# Exploring an antibody interface with a Pcc1-like subunit

The starting design was an antibody Fv directed at the Pcc1-like subunit of the KEOPS complex from Thermoplasmata. All structures and binding outcomes here came from computational prediction, not measurement.

Target: MKKIRINFLFNLQEDLKVVMKSLEPEIKKRIPKTTVKLDYKGGEMVLTITAKDTSSLRAACNSYLRWVDTALNVRRCFVKNQQF

Starting design: VH: DVQLQESGPSLVKPSQTLSLTCSVTGDSHGGIVWSWIRKFPGNRLEYMGFVEVDGSTGYNPSLKSRISITRDTSKNQYYLDLNSVTTEDTATYYCANHPLDYWGQGTLVTVSA VL: DIVLTQSPATLSVTPGNSVSLSCRASQSILFLLHWYQQKSHESPRLLIKYADSLESGIPSRFSGSGSGTDFTLSINSVETEDFGMYFCQQRPSLTRTFGGGTKLEIK

Predicted structure:
Amino acid sequence: MKKIRINFLFNLQEDLKVVMKSLEPEIKKRIPKTTVKLDYKGGEMVLTITAKDTSSLRAACNSYLRWVDTALNVRRCFVKNQQF
Amino acid sequence: DVQLQESGPSLVKPSQTLSLTCSVTGDSHGGIVWSWIRKFPGNRLEYMGFVEVDGSTGYNPSLKSRISITRDTSKNQYYLDLNSVTTEDTATYYCANHPLDYWGQGTLVTVSA
Amino acid sequence: DIVLTQSPATLSVTPGNSVSLSCRASQSILFLLHWYQQKSHESPRLLIKYADSLESGIPSRFSGSGSGTDFTLSINSVETEDFGMYFCQQRPSLTRTFGGGTKLEIK
């Protein structure tokens, strides 16, 4: 089994909330051959991914990092539109 | 869908080991973190501990010297062993996933001479 | 350890009326609080995650609010099937994961 722990620091609590709530449905879908755990610890969001091999681990990491980026980009687009 | 079922003895004598099994169906990926929780008479819930797919565990410090949570991934089974029980360990025992959104039916274990 | 204190311990209500249940944390837990219902002879059922996110399949009469240390579960127009225990839960810390519960009962 291969494991990675990714720590995310957010400057804004609302960004943290958006990301955590957006990730929950994706974690529930369960990527084959992987286990994903989402925690908050020491002021940081902690994403722990366990997979059977390095290839599965890399694929899962890339997928969840894209989801985090997408969630943050959608929020920033919404904030931009609200300025007027 | 994931389904969980607890099994084991309903009566255990003081000083013995309480041993329970959680059988999991519908988990085709084998990647779920599993927890044990108990509910005492009087409706207090206590989180006991968990086991991850790689065998890593975390235990409630109040139980740490007495508790063991293990797994057999080939059978999709998860086990609770609680040593040296007393009547204060009488409770309904549940297995559940992390983050506690799927719970088993629960099994009442009475500790009595 | 962060302690979750639920109040009241027992809440009596006539069906059709609305109620609010309180959960207070001894230190800020941000929005990281979840609510469970447990009816007699049933297993706990997740109602709300992250203070205000209603789980799939839970009736819309349930809602959650709050952040930091003060959290509220609201039930608009209580139905007879809603009576039972309600627990708040912080992320598992291996100790003090659950509040002491509120019993919702018929008046």
């Amino acid at each position: 089994m291969k494991k990675i722990r990714i720590n995310f620091l957010f400057n804004l609590q609302e960004d943290l909330k958006v990301v955590m709530k957006s990730l929950e449905p994706e974690i529930k879908k369960r990527i084959p051959k992987t286990t994903v755990k989402l925690d908050y610890k020491g002021g940081e969001m902690v994403l722990t991914i366990t997979a059977k091999d390095t290839s599965s681990l890399r694929a899962a990491c890339n997928s969840y990092l894209r989801w985090v980026d997408t969630a943050l980009n959608v929020r920033r687009c919404f904030v931009k539109n609200q300025q007027f | 869908d994931v389904q969980l079922q607890e099994s084991g003895p309903s009566l255990v004598k003081p000083s013995q080991t309480l041993s329970l099994t959680c059988s999991v169906t519908g988990d085709s990926h084998g990647g779920i973190v599993w927890s044990w929780i108990r509910k005492f008479p009087g409706n207090r819930l206590e989180y006991m501990g968990f086991v991850e797919v790689d065998g890593s565990t975390g235990y409630n410090p109040s139980l740490k010297s007495r508790i063991s949570i293990t797994r057999d991934t080939s059978k999709n089974q998860y086990y609770l062993d609680l040593n040296s029980v007393t009547t204060e360990d009488t409770a309904t025992y549940y297995c559940a996933n992390h983050p506690l959104d799927y719970w088993g039916q629960g099994t009442l274990v009475t500790v009595s001479a | 350890d962060i302690v979750l204190t639920q109040s009241p311990a027992t809440l009596s209500v006539t069906p059709g009326n609305s109620v609010s249940l309180s959960c207070r944390a001894s230190q800020s837990i941000l929005f990281l609080l979840h609510w469970y219902q447990q009816k007699s002879h049933e297993s706990p059922r997740l109602l709300i995650k992250y203070a205000d996110s209603l789980e799939s399949g839970i009736p819309s009469r349930f809602s959650g609010s709050g952040s930091g240390t003060d959290f509220t579960l609201s039930i608009n127009s209580v139905e007879t099937e809603d009576f039972g225990m309600y627990f708040c839960q912080q992320r598992p810390s291996l100790t003090r994961t659950f509040g002491g519960g509120t019993k919702l009962e018929i008046k």

Numbering runs sequentially along each chain, not by an antibody scheme. The light chain lay along the target helix spanning Q13 to K28 and reached the strand bearing L38, D39 and Y40. The heavy chain mainly covered target strand residues K3, T35, K37 and T50, plus loop residues M1 and R30. Each mutant was built from and compared with the incumbent, the best design so far.

## 1. Heavy G31F

Heavy G31, in CDR-H1, made a backbone hydrogen bond to target T35. The phenylalanine mutant was predicted to bind worse and could not be placed confidently. The ring may have lacked room, or the loop may have needed glycine's flexibility.

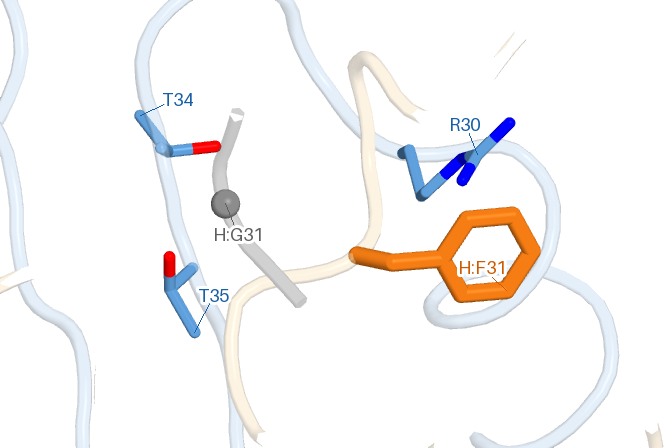
Heavy G31F laid onto the incumbent's pose near target R30, T34 and T35, with the old side chain gray, the new orange and target residues blue. Each close-up shows one of several predicted models, with close polar atoms joined by dashes; the text follows the consensus of the predictions, so the two can differ.

## 2. Light L32S

In CDR-L1, light L32 rested against target M20 and Y40. With serine, predicted binding was far worse, and no reliable pose emerged. A small polar side chain probably could not fill this hydrophobic spot between helix and strand.

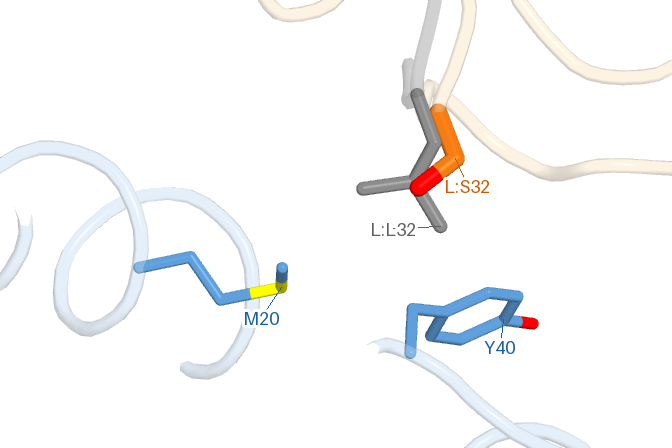
Light L32S with target M20 and Y40.

## 3. Light D52Q

Light D52, in CDR-L2, formed salt bridges with K17 and K21 on the target helix. Glutamine was predicted to bind far worse, leaving the pose uncertain. A neutral amide can hydrogen-bond but cannot balance lysine's charge, which likely mattered here.

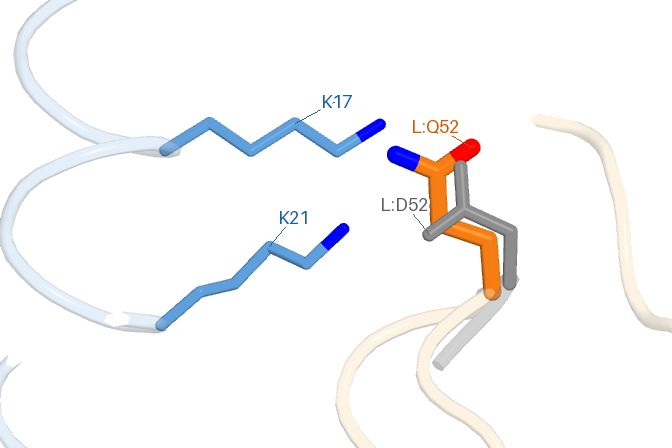
Light D52Q laid onto the incumbent's pose beside target K17 and K21.

## 4. Heavy D27R

Heavy D27, in CDR-H1, paired with target R30. Reversing its charge left predicted binding about the same, and the incumbent stayed. The new arginine sat close to the like-charged R30, so the original salt bridge apparently contributed little, perhaps because long, flexible side chains can adjust beside a loop.

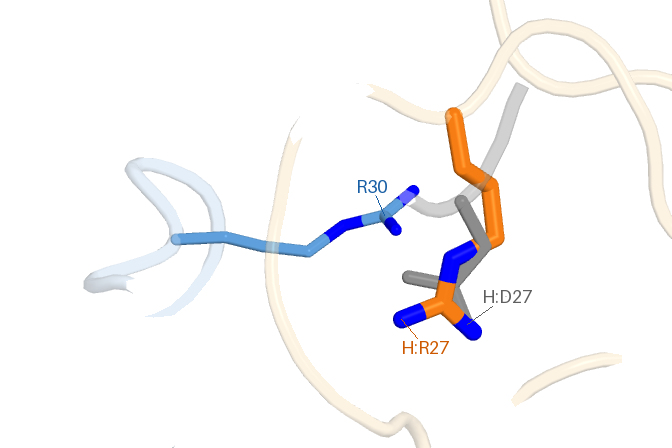
Heavy D27R with target R30.

## 5. Light R91L

From CDR-L3, light R91 hydrogen-bonded to the backbone of target L38 and formed a salt bridge with D39. The leucine mutant was predicted to bind far worse and had no dependable pose. Leucine can supply neither interaction, a plausible cause.

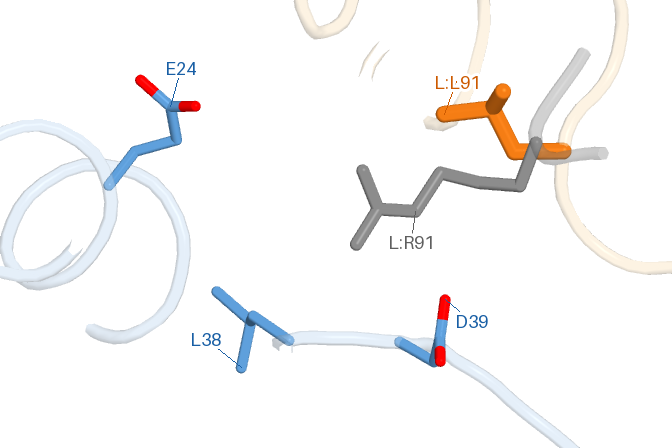
Light R91L with target E24, L38 and D39.

## 6. Heavy G31M

Methionine replaced the heavy-chain glycine whose backbone bonded to target T35. Predicted binding was far worse, with no confident placement. Since a flexible chain fared poorly just as a rigid ring had, the position probably needed glycine's small size or backbone freedom.

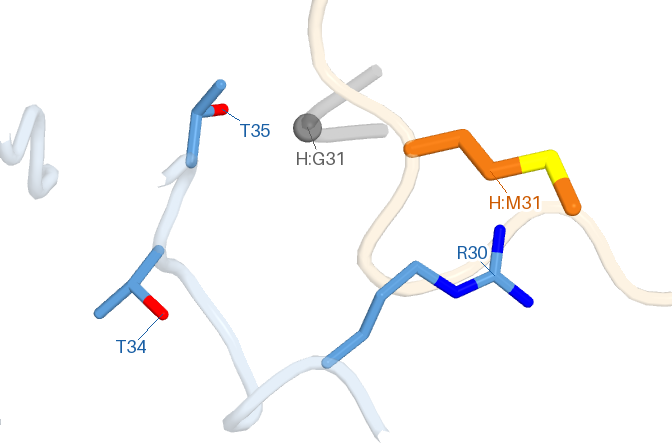
Heavy G31M laid onto the incumbent's pose near target R30, T34 and T35.

## 7. Heavy E52W

Heavy E52, in CDR-H2, bridged K3 and K37 on the target's strands. Tryptophan was predicted to bind far worse, and the pose was unresolved. Lost charge pairing, added bulk or both could account for this.

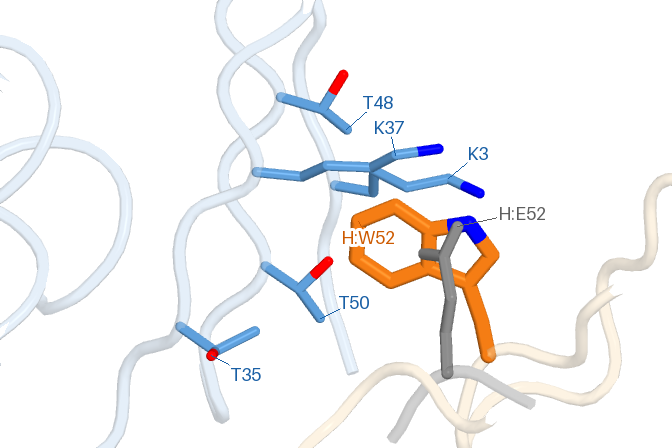
Heavy E52W with target K3, T35, K37, T48 and T50.

## 8. Heavy I32L/S56D

Heavy I32, in CDR-H1, leaned on target R30, while heavy S56, in CDR-H2, only grazed target K3. This mutant was predicted to bind better and became the incumbent.

Heavy L32 kept the R30 contact, and heavy D56 formed a salt bridge with K3. Heavy E52 also packed against target K37, though light R91 lost its bond to the target L38 backbone. Extra negative charge beside K3 is an appealing explanation, but neither change was tested alone.

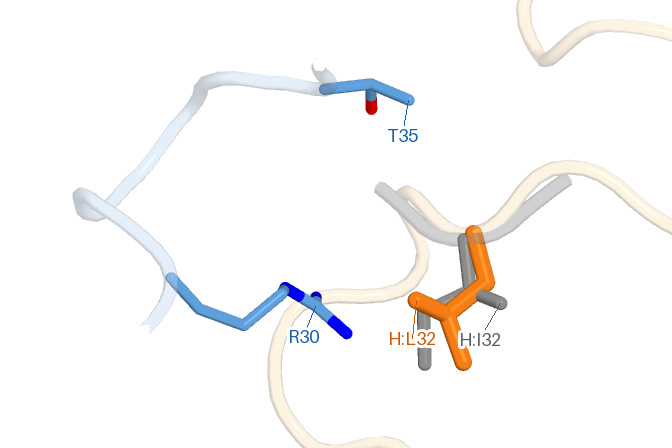
Heavy I32L with target R30 and T35.

## 9. Heavy F50T/H98K

Heavy F50, in CDR-H2, brushed target K37. Heavy H98, in CDR-H3, packed against that lysine and hydrogen-bonded to target D39. Together, the changes were predicted to make binding far worse.

Heavy T50 made no lasting contact, and heavy K98 bonded instead to the target K28 backbone. Heavy G31, L32 and V53 lost their contacts with target T35, R30 and M1, respectively. Removing both rings near K37 may have unsettled the heavy chain, though the separate effects are unknown.

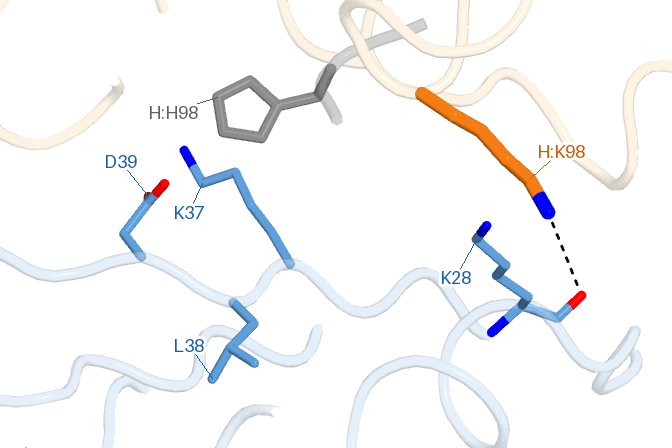
Heavy H98K with target K28, K37, L38 and D39.

## 10. Heavy D54F

Heavy D54, in CDR-H2, formed a salt bridge with target K3. The prediction for phenylalanine was far worse binding, without a trustworthy pose. A large nonpolar ring was probably a poor substitute within the acidic cluster facing that lysine.

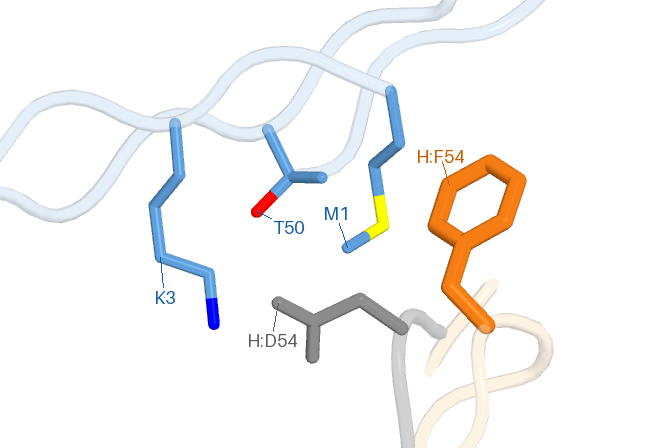
Heavy D54F with target M1, K3 and T50.

## 11. Heavy H98T

Here heavy H98, which touched target K37 and D39, was changed alone. Threonine was predicted to bind worse. It made no consistent target contact, and heavy E52 stopped packing against K37. The shorter side chain likely could not reach the strand.

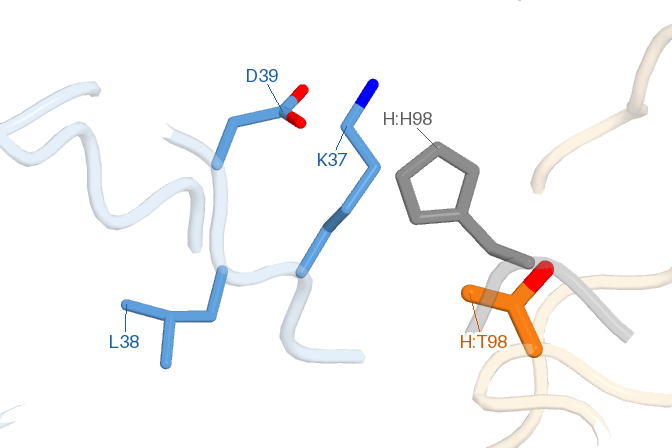
Heavy H98T with target K37, L38 and D39.

## 12. Heavy V53N/light L32V

Heavy V53, in CDR-H2, contacted target M1, T35 and T50, and light L32 lay against target M20 and Y40. The pair of changes was predicted to bind far worse.

Heavy N53 kept M1 and T35 and hydrogen-bonded to the latter, but lost T50. Light V32 retained only Y40. Heavy H98 gained a bond to the target L38 backbone, while heavy E52 lost its packing on target K37. The new hydrogen bonds apparently could not offset the lost packing, though either change could be responsible.

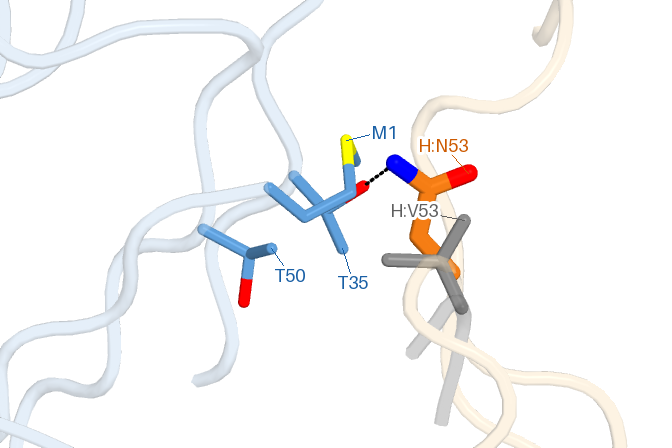
Heavy V53N with target M1, T35 and T50.

## 13. Light F31P/Y50N

Light F31, in CDR-L1, covered target Q13, L16, K17 and M20. Light Y50, in CDR-L2, lay against target M20, K21 and E24 and hydrogen-bonded to E24. Predicted binding was far worse, and no convincing pose was found. Both rings on the helix were gone and proline may have distorted CDR-L1, but these effects could not be separated.

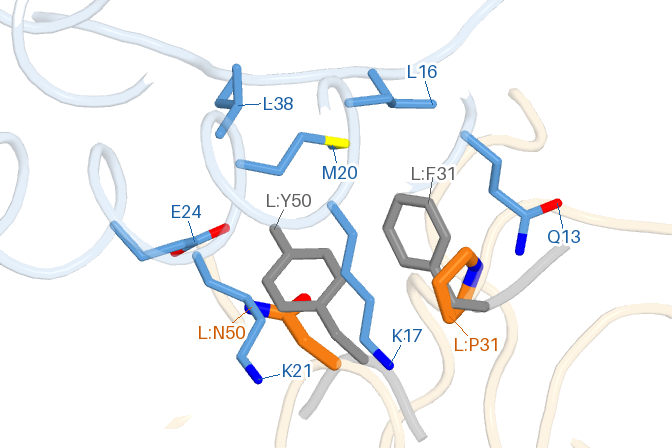
Light F31P/Y50N laid onto the incumbent's pose near target Q13, L16, K17, M20, K21, E24 and L38.

## 14. Heavy H98Y

Tyrosine replaced the heavy-chain histidine that packed against target K37 and bonded to D39. The mutant was predicted to bind better and took over as incumbent.

Heavy Y98 preserved both interactions and added packing against D39, although light R96 lost a salt bridge to that aspartate. Taken with the threonine and lysine mutants, this suggested a preference for a ring that can lie against K37 while offering D39 a hydrogen bond.

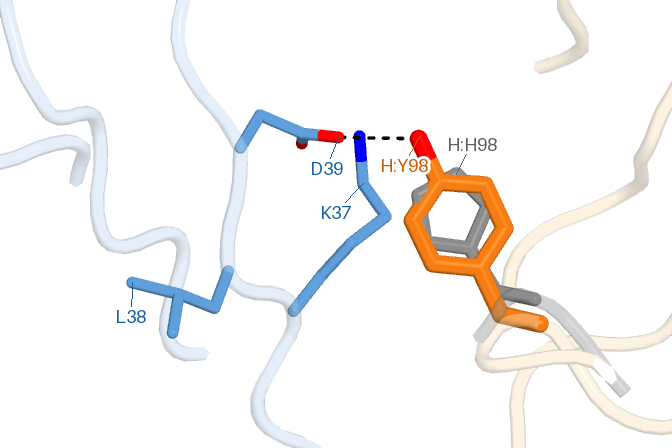
Heavy H98Y with target K37, L38 and D39.

## 15. Light P92F

Light P92, in CDR-L3, scarcely reached target Y40. Phenylalanine was predicted to bind better and was carried forward.

The new ring packed against Y40. Light L94 gained contact with target D39 and light R96 regained its salt bridge there, while heavy D56 lost one with target R5. The larger side chain probably filled unused space, and removing proline may have let the loop settle closer.

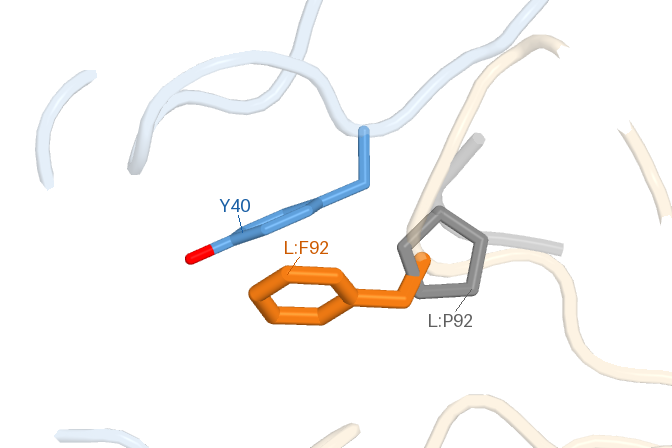
Light P92F with target Y40.

## 16. Light F31Y

This change added a hydroxyl to light F31, the ring covering target Q13, L16, K17 and M20. Binding was predicted to be worse.

Light Y31 kept L16 and K17 and bonded to the K17 backbone, but no longer packed against Q13 or M20. Light S53 gained a hydrogen bond to target K21, and heavy L32 lost target R30. Accommodating the hydroxyl may have shifted the ring off part of its nonpolar footing.

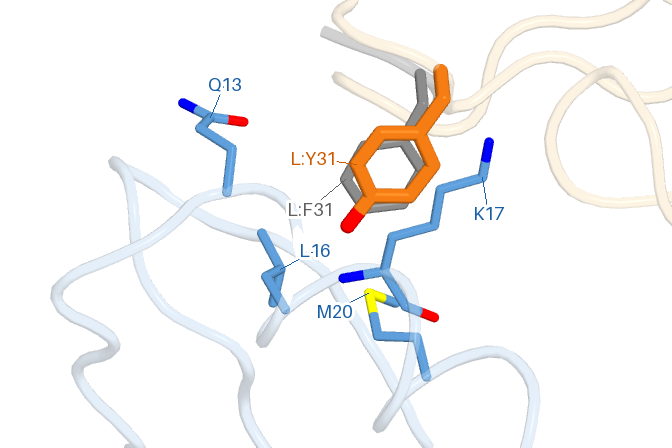
Light F31Y with target Q13, L16, K17 and M20.

## 17. Light Y50D

Light Y50 lay across target M20, K21 and E24, hydrogen-bonding to the last. With aspartate, predicted binding was essentially unchanged, so the incumbent was retained.

Light D50 made a backbone hydrogen bond with K21 but sat near the like-charged E24. Light S53 bonded to K21, and light R91 formed a salt bridge with E24. Heavy L32, heavy V53 and light R96 lost contacts with target R30, T35 and D39, respectively. Gains may have balanced losses, but the contacts do not clearly explain the tolerance.

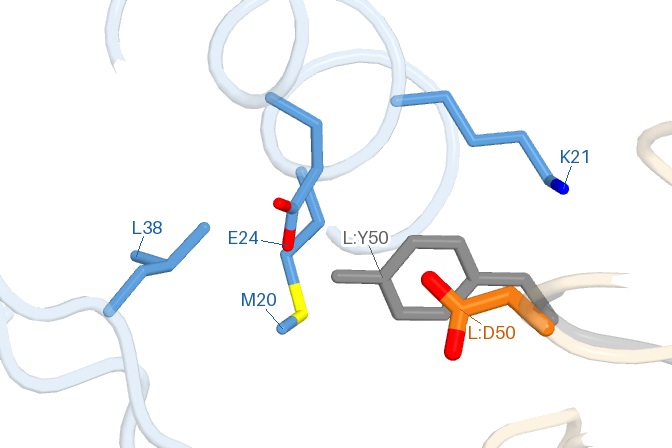
Light Y50D with target M20, K21, E24 and L38.

## The final design

The best design combined heavy I32L/S56D/H98Y with light P92F. It had a confidently modelled interface and was predicted to bind far better than the start.

Final design: VH: DVQLQESGPSLVKPSQTLSLTCSVTGDSHGGLVWSWIRKFPGNRLEYMGFVEVDGDTGYNPSLKSRISITRDTSKNQYYLDLNSVTTEDTATYYCANYPLDYWGQGTLVTVSA VL: DIVLTQSPATLSVTPGNSVSLSCRASQSILFLLHWYQQKSHESPRLLIKYADSLESGIPSRFSGSGSGTDFTLSINSVETEDFGMYFCQQRFSLTRTFGGGTKLEIK

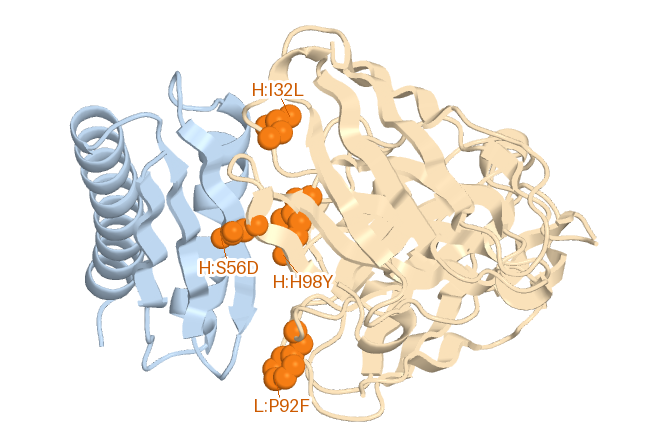
The final complex, with the target pale blue, the binder pale orange and side chains that differ from the start as orange spheres.

## What this target wants

The predictions favored acidic side chains facing the target's lysines: light D52 for K17 and K21, and heavy E52 and D54 for K3 and K37. Heavy D56 joined that cluster, though it was only tested alongside heavy I32L.

They also favored well-fitted packing, with light F31 on the target helix, light L32 between target M20 and Y40, and light F92 against Y40. Heavy position 98 did best with tyrosine, which both packed and hydrogen-bonded along target K37 and D39. Heavy G31 was best left as glycine. Light R91 was preferred to leucine, although its original contacts did not persist in the final model.

The changes to avoid, by these predictions, were removing the lysine-facing charges at light 52, heavy 52 or heavy 54, enlarging heavy G31, shrinking light L32 or heavy 98, and trading nonpolar packing for a hydrogen bond. Heavy 27 and light 50 each tolerated a very different side chain, so a visible contact was not always a necessary one.